# Shaping a nanobody against a tick repeat protein

The target is a tetratricopeptide repeat protein 21A/21B N-terminal ARM repeat domain-containing protein from the tick Ixodes ricinus, possibly just one domain of it. The site is a mostly helical surface with adjoining loops.

Target sequence: MPEALFGKAKCFECSSELTKALEVINQAVVLYSGFVPALLEEMKIHLAMSDWDQMLDSCNRALSQDANCIEALVHIVLHLVCKNGDYKEGSDRLSELLLNLGKS

Starting nanobody: QVQLVESGGGLVQPGGSLRLSCAASGSIVLFRSIGWYRQAPGEQRESVASMRTLRSANYADSVKGRFTISRDNAKNTVALQMNSLKPEDTAVYYCHAELRRSGRSYDYWGQGTQVTVSS

Modelled complex:
């Protein structure tokens, strides 16, 4: 059950056992590839471990399920700014994201 | 460096359809834009369709309603569905990506794929 694996991963995250949390959430992602909450949790765990490439992969997979996934889009901005140092592109994308939120 | 590889070109009769695909060697969500250009013999290369994150796709007036651009972020591909093809659509079609890095803009081009619309 994806919700059970998700909850177990959250328990490990709360205990700061990030490697165990990642192992559990990966099971959910592998078994239920379209389960966006698990992809987003995997994304957050990778960020906490400073695994930028794996974080970006989780973002891409979440965006394939929901092209307007705000949380994934924010993490793309984090990658641009914090990993790549592309401050102007990151700022431009963040501004576009905020404008779209204001239009909703 | 970013590499772009086009596929799906060919010969088709007027009114027919083709689907072009472009595979990128890097994560396309990091590109400022990705899309398609075309160049017919003796003409300048022109933009056909392009995409940016969170923006509607842009199309040349000559292809609006007939062509549809789409992207698959997980597979790092972008596609161009071309319907109701006309002889004037005959051209080499190029995948193009723009990457902004350290305040600079970098343009990447594929080698092109030939589309011929003829009886």
């Amino acid at each position: 059950m994806p919700e059970a694996l998700f909850g177990k991963a959250k328990c490990f995250e709360c205990s700061s056992e990030l490697t165990k949390a990642l192992e559990v959430i990966n099971q959910a992602v592998v078994l239920y590839s379209g389960f966006v909450p698990a992809l987003l949790e995997e994304m957050k765990i990778h960020l906490a471990m400073s695994d930028w490439d794996q974080m970006l992969d989780s973002c891409n997979r979440a965006l394939s399920q929901d092209a307007n996934c705000i949380e994934a889009l924010v993490h793309i901005v984090l990658h641009l700014v914090c990993k790549n140092g592309d401050y102007k592109e990151g700022s431009d994308r963040l501004s576009e994201l905020l404008l779209n939120l204001g239009k909703s | 460096q970013v590499q772009l590889v086009e596929s799906g070109g060919g010969l088709v009769q007027p009114g027919g359809s083709l689907r072009l695909s472009c595979a990128a060697s890097g994560s396309i969500v990091l590109f400022r834009s990705i899309g398609w250009y075309r160049q017919a013999p003796g003409e300048q290369r022109e933009s056909v369709a392009s995409m940016r994150t969170l923006r509607s796709a842009n199309y040349a007036d000559s292809v609006k309603g007939r062509f549809t651009i789409s992207r698959d972020n997980a597979k790092n591909t972008v596609a161009l569905q071309m319907n109701s093809l006309k002889p004037e659509d005959t051209a080499v079609y190029y995948c193009h990506a723009e990457l902004r890095r350290s305040g600079r803009s970098y343009d990447y081009w594929g080698q092109g794929t030939q589309v011929t619309v003829s009886s």

All structures and binding effects here are computed, not measured. Numbering runs sequentially along each chain, without an antibody scheme. Each variant is compared with the parent sequence, the best design up to that point.

## The CDR loops

Q: The starting nanobody has no reliable pose, so no contacts can be assigned to its CDR2 residue Arg55. What does R55G do?

A: It is predicted to strengthen binding and is carried forward. A pose emerges, although Gly55 makes no lasting contact. Removing a bulky, charged side chain or freeing the backbone may help the loop settle.

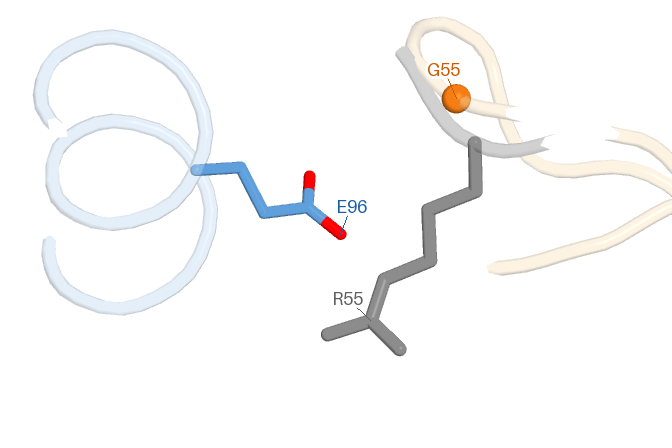
R55G near target Glu96, with the old side chain in gray, the new in orange and target residues in blue. The close-ups each come from a single predicted structure, whose polar contacts are dashed; the discussion ignores those that don't recur across predictions.

Q: Binder Leu30, in CDR1, packs against target Leu56, His79 and Leu80, and its backbone hydrogen-bonds to target Arg93. How does L30W fare?

A: It is expected to reduce affinity sharply. The pose becomes uncertain, suggesting that tryptophan is too large for this largely apolar patch.

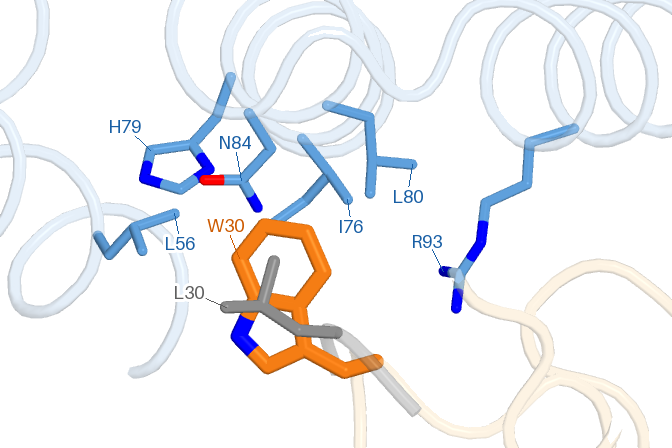
L30W with target Leu56, His79, Leu80 and Arg93.

Q: L30F/R52M changes that same leucine along with binder Arg52, which forms a salt bridge with target Glu96. What follows?

A: The variant is inferior by the score and has no dependable pose. The ring may fit poorly, and methionine cannot pair with an acid, but the effects cannot be separated.

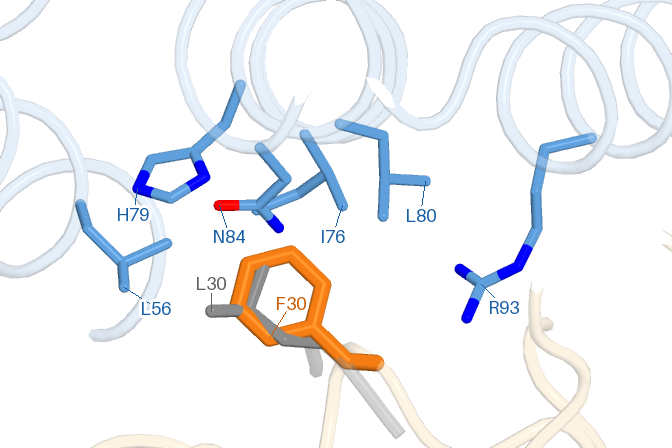
L30F with target Leu56, His79, Leu80 and Arg93.

Q: In CDR3, binder Arg101 rests against target Asn84. What about R101T?

A: Predicted binding is essentially unchanged, and the parent sequence stays. Thr101 hydrogen-bonds to target Asp86, apparently an even trade.

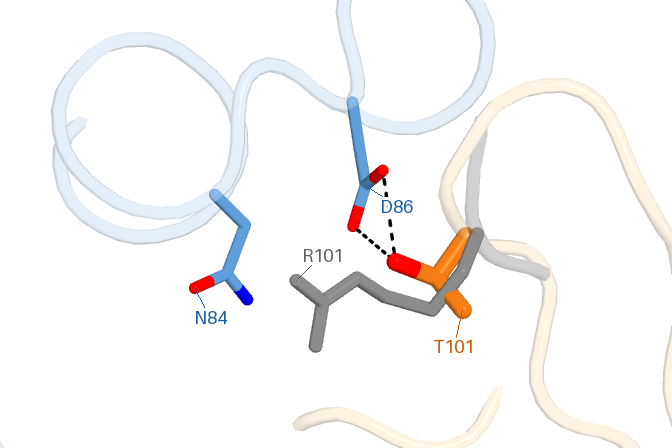
R101T with target Asn84 and Asp86.

Q: Binder Val29 packs against target Ile76 and bonds through its backbone to Arg93, while binder Arg52 pairs with target Glu96. What does V29T/R52N bring?

A: It is far superior by the score and becomes the parent sequence. Thr29 keeps the backbone bond and both packs against and hydrogen-bonds to target Asn60, plausibly because it adds a hydroxyl to a valine-like shape. Asn52 makes no stable contact, but binder Arg32 and Thr53 take over target Glu96, with Arg32 giving up target Asp92. Neither mutation can be credited alone.

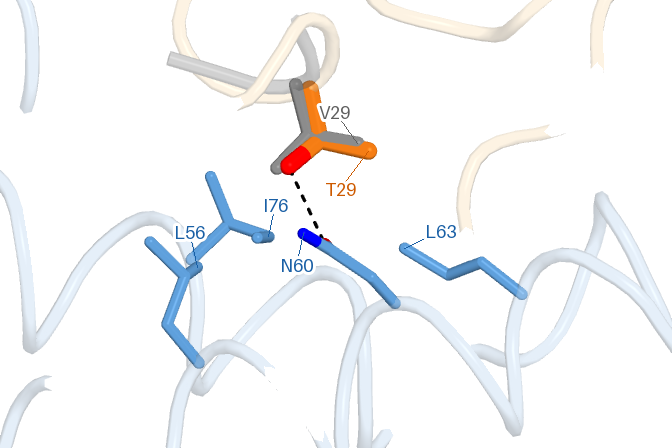
V29T with target Leu56, Asn60, Leu63 and Ile76.

Q: Binder Leu30 now lies against target Leu56 and Leu80, and binder Thr53 packs on target Arg93 and hydrogen-bonds to Glu96. How does L30Q/T53P compare?

A: It is predicted to weaken binding greatly, and no clear pose remains. Glutamine brings a polar amide to an apolar patch, while proline removes a hydroxyl and constrains the backbone. Either could be responsible.

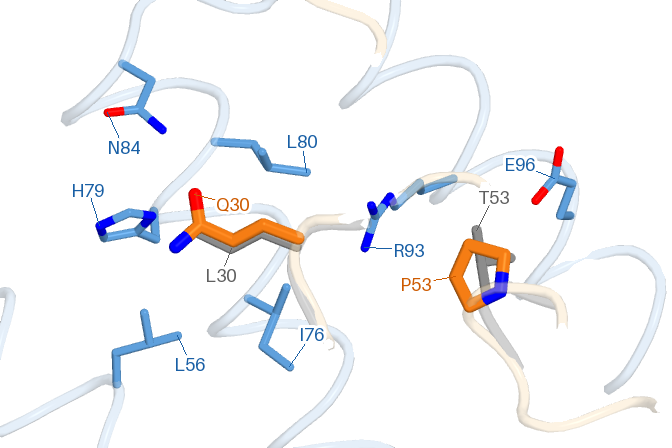
L30Q/T53P with target Leu56, Leu80, Arg93 and Glu96.

## CDR1 and its neighboring loops

Q: Binder Ser27 touches target Leu56 and hydrogen-bonds to Asn60, and the backbone of binder Ser102 bonds to target Asp86. What is the effect of S27R/S102E?

A: Affinity is expected to fall. Arg27 forms a salt bridge with target Asp57 and bonds to the Asp53 backbone, while Glu102 keeps its backbone bond. However, the Asn60 bond goes, as do the contacts of binder Leu30 with target Leu56 and binder Asp72 with target Ser64. Binder Arg100 also nears the like-charged target Lys88. These costs seem to outweigh the new charge pair.

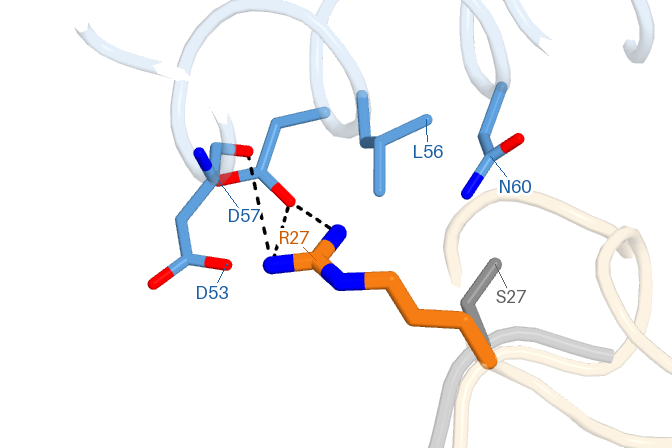
S27R with target Asp53, Leu56, Asp57 and Asn60.

Q: L30Q/R32L replaces the leucine on target Leu56 and Leu80, plus binder Arg32, which pairs with target Glu89 and Glu96 while lying near the positive Arg93. What happens?

A: The variant is far inferior by the score, with no trustworthy pose. A polar group now faces an apolar surface and an apolar group faces acids, and both mismatches may contribute.

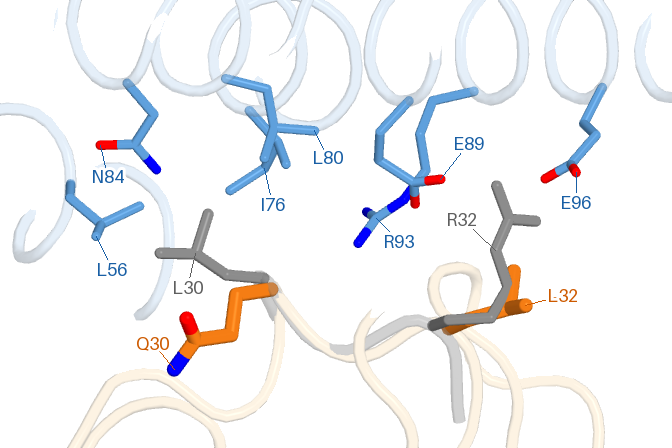
L30Q/R32L laid onto the earlier design's pose, with target Leu56, Leu80, Glu89, Arg93 and Glu96.

Q: Binder Thr29 hydrogen-bonds to target Asn60, and binder Arg100 forms a salt bridge with target Glu89. Where does T29L/R100N lead?

A: It is predicted to weaken binding. Leu29 packs against target Cys59, Asn60 and Ile76, and Asn100 holds Glu89 by a hydrogen bond instead. Binder Ser27 loses its bond to target Asn60, and framework Asp72 and Asn73 lose theirs to target Ser64. Added packing apparently fails to repay the lost polar contacts, though neither mutation is isolated.

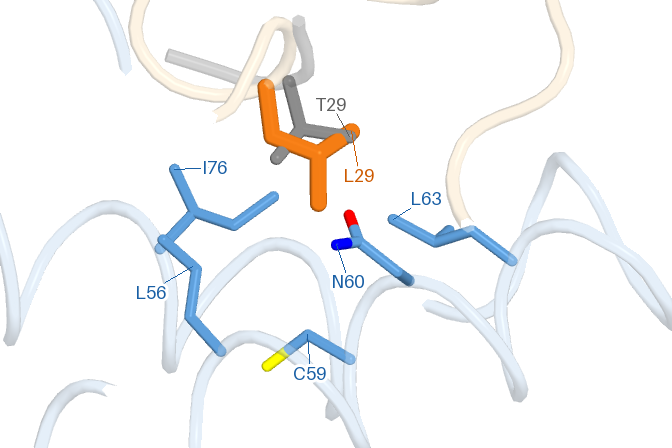
T29L with target Leu56, Cys59, Asn60, Leu63 and Ile76.

Q: Binder Phe31 bonds to target Arg93 through its backbone, and binder Asn52 has no persistent partner. What does F31Y/N52R do?

A: It is expected to enhance affinity and becomes the parent sequence. Tyr31 keeps the backbone bond, and the restored Arg52 takes over target Glu96 from binder Arg32 and Thr53. Binder Leu54 gains packing against target Leu73 and Leu97, and binder Leu30 regains target His79. The salt bridge and added packing could explain the gain, but each mutation's share is unknown.

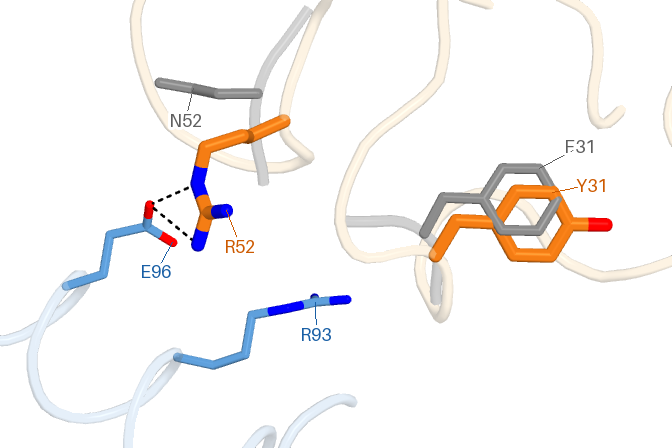
F31Y/N52R with target Arg93 and Glu96.

## Around target Glu89, Glu96 and Asn60

Q: Binder Arg32 now forms salt bridges with target Glu89 and Asp92. How does R32S fare?

A: It is inferior by the score. Ser32 only grazes target Glu89 and Arg93, and a new salt bridge from binder Arg100 to Glu89 does not make up the difference. This position seems to need reach and positive charge.

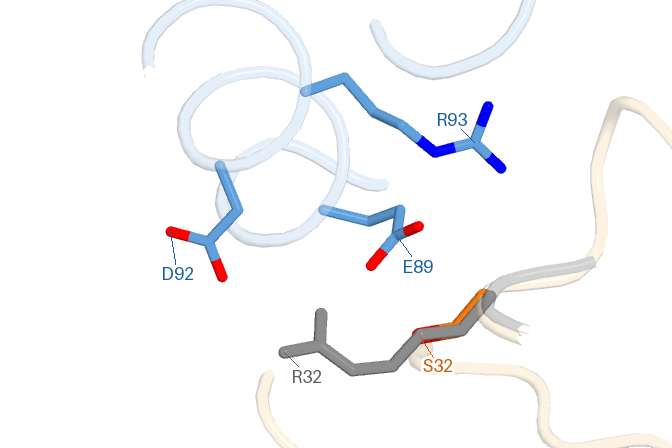
R32S with target Glu89, Asp92 and Arg93.

Q: S27R/R32Y changes the serine bonded to target Asn60 and the arginine paired with target Glu89 and Asp92. What results?

A: A large drop in affinity is expected. Arg27 pairs with target Asp53 and Asp57 but gives up Asn60, and Tyr32 scarcely reaches the target. Binder Thr29, Leu54 and Arg100 also lose packing. New salt bridges at one spot seem unable to offset losses across the interface.

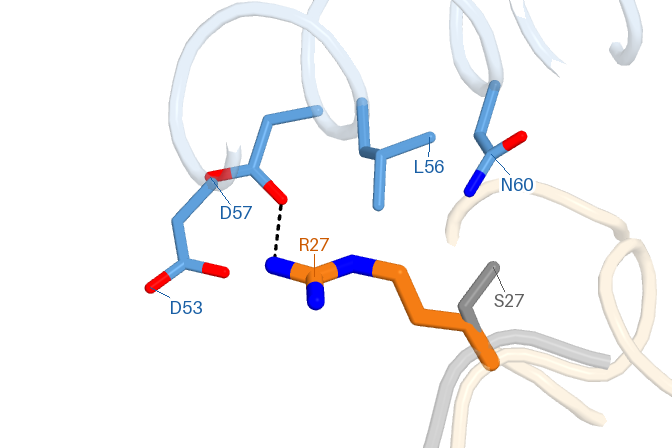
S27R with target Asp53, Leu56, Asp57 and Asn60.

Q: Binder Arg52 pairs with target Glu96. What does R52Y do?

A: It is predicted to weaken binding greatly. Tyr52 finds no stable partner, and binder Leu54 loses target Asn100, though binder Arg101 gains packing on target Asp86. Asparagine was accommodated here earlier, when other binder residues engaged Glu96. No such replacement appears now, which may explain the cost, along with the ring's bulk.

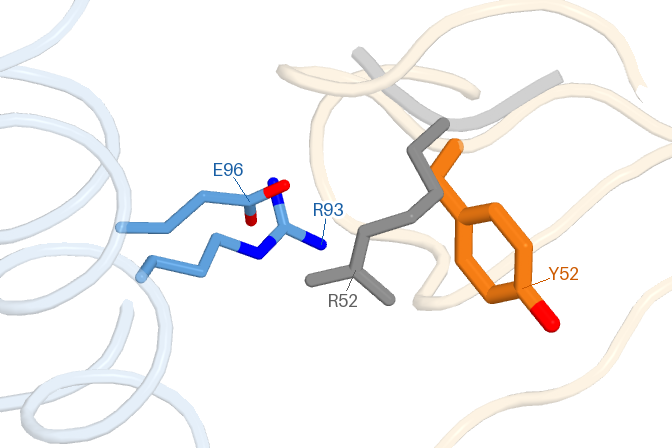
R52Y with target Arg93 and Glu96.

Q: Binder Ser27 contacts target Leu56 and Asn60, while binder Thr53 only brushes target Ala67, Leu73 and Arg93. How does S27Y/T53E compare?

A: It is far inferior by the score. Tyr27 hydrogen-bonds to target Asp57 and the Asp53 backbone, and Glu53 packs on target Leu73 and pairs with Arg93. Yet the Asn60 bond disappears, and binder Asn73 leaves target Leu63. The larger side chains may shift the nanobody's seating, but the contacts do not fully explain so large a loss.

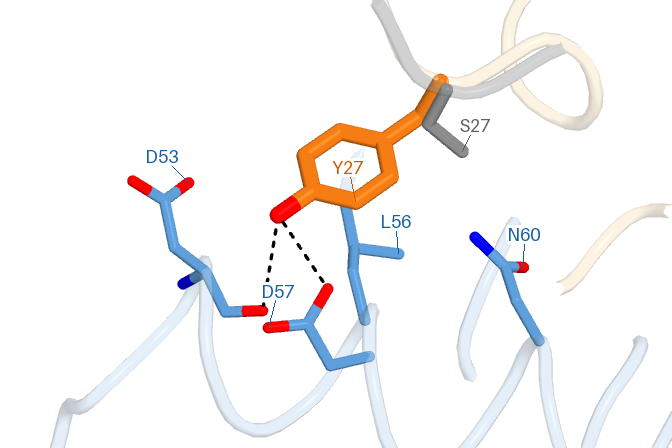
S27Y with target Asp53, Leu56, Asp57 and Asn60.

Q: R32L/T53S replaces the arginine on target Glu89 and Asp92 and trims the lightly engaged threonine. What follows?

A: Affinity is expected to fall steeply, and the pose becomes unreliable. Leucine facing acids is the likelier cause, although a contribution from Ser53 cannot be excluded.

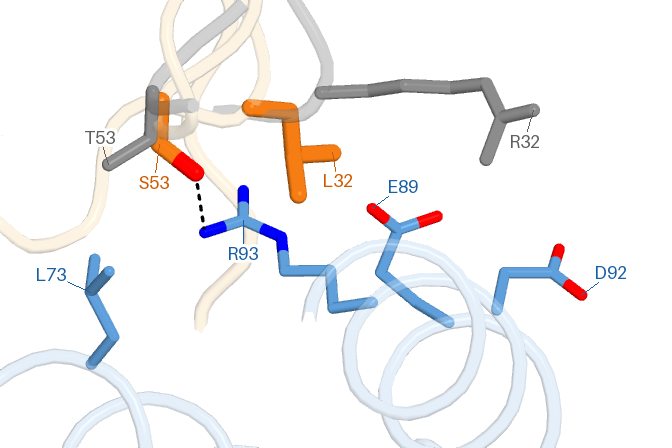
R32L/T53S with target Leu73, Glu89, Asp92 and Arg93.

## CDR1 side chains

Q: Binder Tyr31 bonds through its backbone to target Arg93, and binder Arg32 pairs with target Glu89 and Asp92. What about Y31F/R32Y?

A: The variant is predicted to weaken binding. Phe31 preserves the backbone bond, while Tyr32 makes only glancing contact with target Glu89 and Arg93. The lost salt bridges are the probable cause, as with serine at this position.

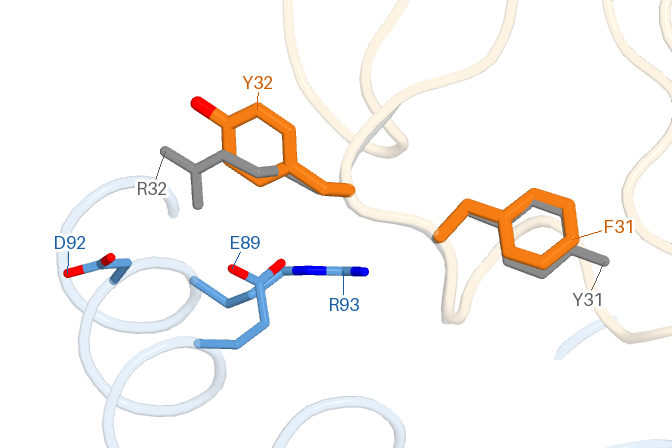
Y31F/R32Y with target Glu89, Asp92 and Arg93.

Q: Y31E changes only the tyrosine whose backbone bonds to target Arg93. What is its effect?

A: It is far inferior by the score, and no convincing pose is found. A backbone contact does not explain this sensitivity. The ring may support the loop's shape, or nearby target acids may repel glutamate.

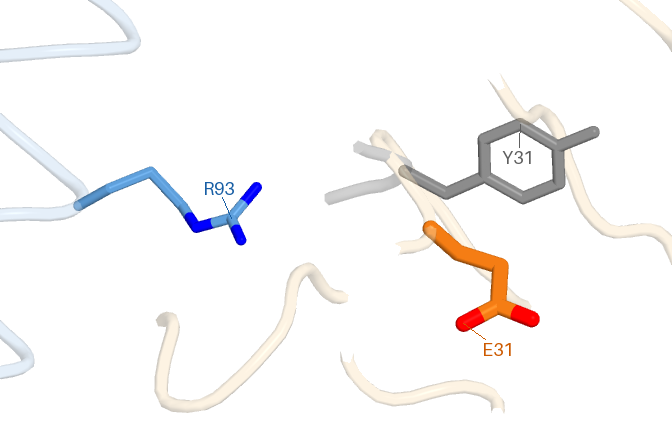
Y31E with target Arg93.

Q: Binder Ser27 packs against target Leu56 and hydrogen-bonds to Asn60. What does S27G do?

A: It is expected to reduce affinity greatly. Gly27 hardly meets either residue and may loosen the loop. Arginine, tyrosine and glycine all forfeit the Asn60 bond, suggesting that a small hydroxyl side chain suits this spot.

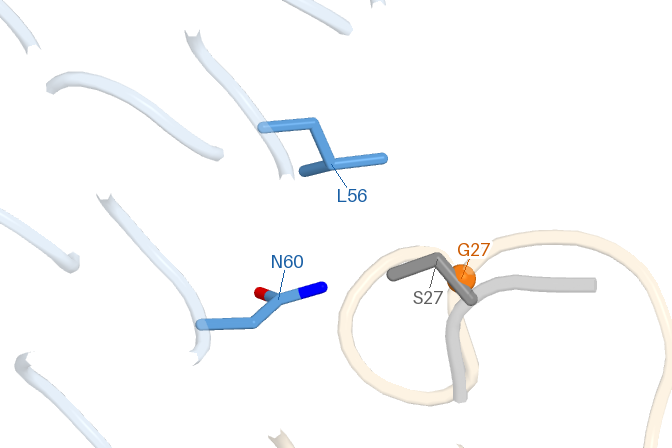
S27G with target Leu56 and Asn60.

## What this target wants

The best design overall comes from the F31Y/N52R variant. Relative to the start it carries V29T/F31Y/R55G, with Arg52 restored. It has a confidently modelled interface and is predicted to bind far more strongly.

Final nanobody: QVQLVESGGGLVQPGGSLRLSCAASGSITLYRSIGWYRQAPGEQRESVASMRTLGSANYADSVKGRFTISRDNAKNTVALQMNSLKPEDTAVYYCHAELRRSGRSYDYWGQGTQVTVSS

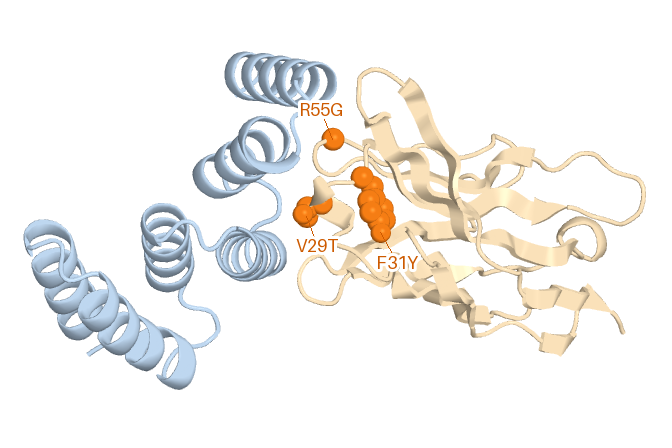
The final complex, with the target in pale blue, the binder in pale orange and side chains that differ from the start as orange spheres.

The predictions favor a CDR1 with small hydroxyl residues, Ser27 and Thr29, at target Asn60, and with Leu30 against target Leu56, His79 and Leu80. The backbone of binder residues 29 to 31 holds target Arg93. Position 31 appears to need an aromatic ring, though tyrosine is not shown to beat phenylalanine on its own.

They also favor positive charge facing the target's acids: binder Arg32 at Glu89 and Asp92, Arg100 at Asp92, and Arg52 at Glu96. In CDR2, glycine is preferred to arginine at 55, and Leu54 packs against target Leu73 and Leu97. Framework residues 72 to 74 hydrogen-bond to target Ser64, while binder position 101 accepts either arginine or threonine.

The predictions argue against glycine or large side chains at binder position 27, aromatic or polar replacements at 30, glutamate at 31, neutral residues at 32 and tyrosine at 52. Some of that evidence comes only from paired mutations. Above all, they discourage adding a salt bridge at the expense of the existing hydrogen bonds and packing.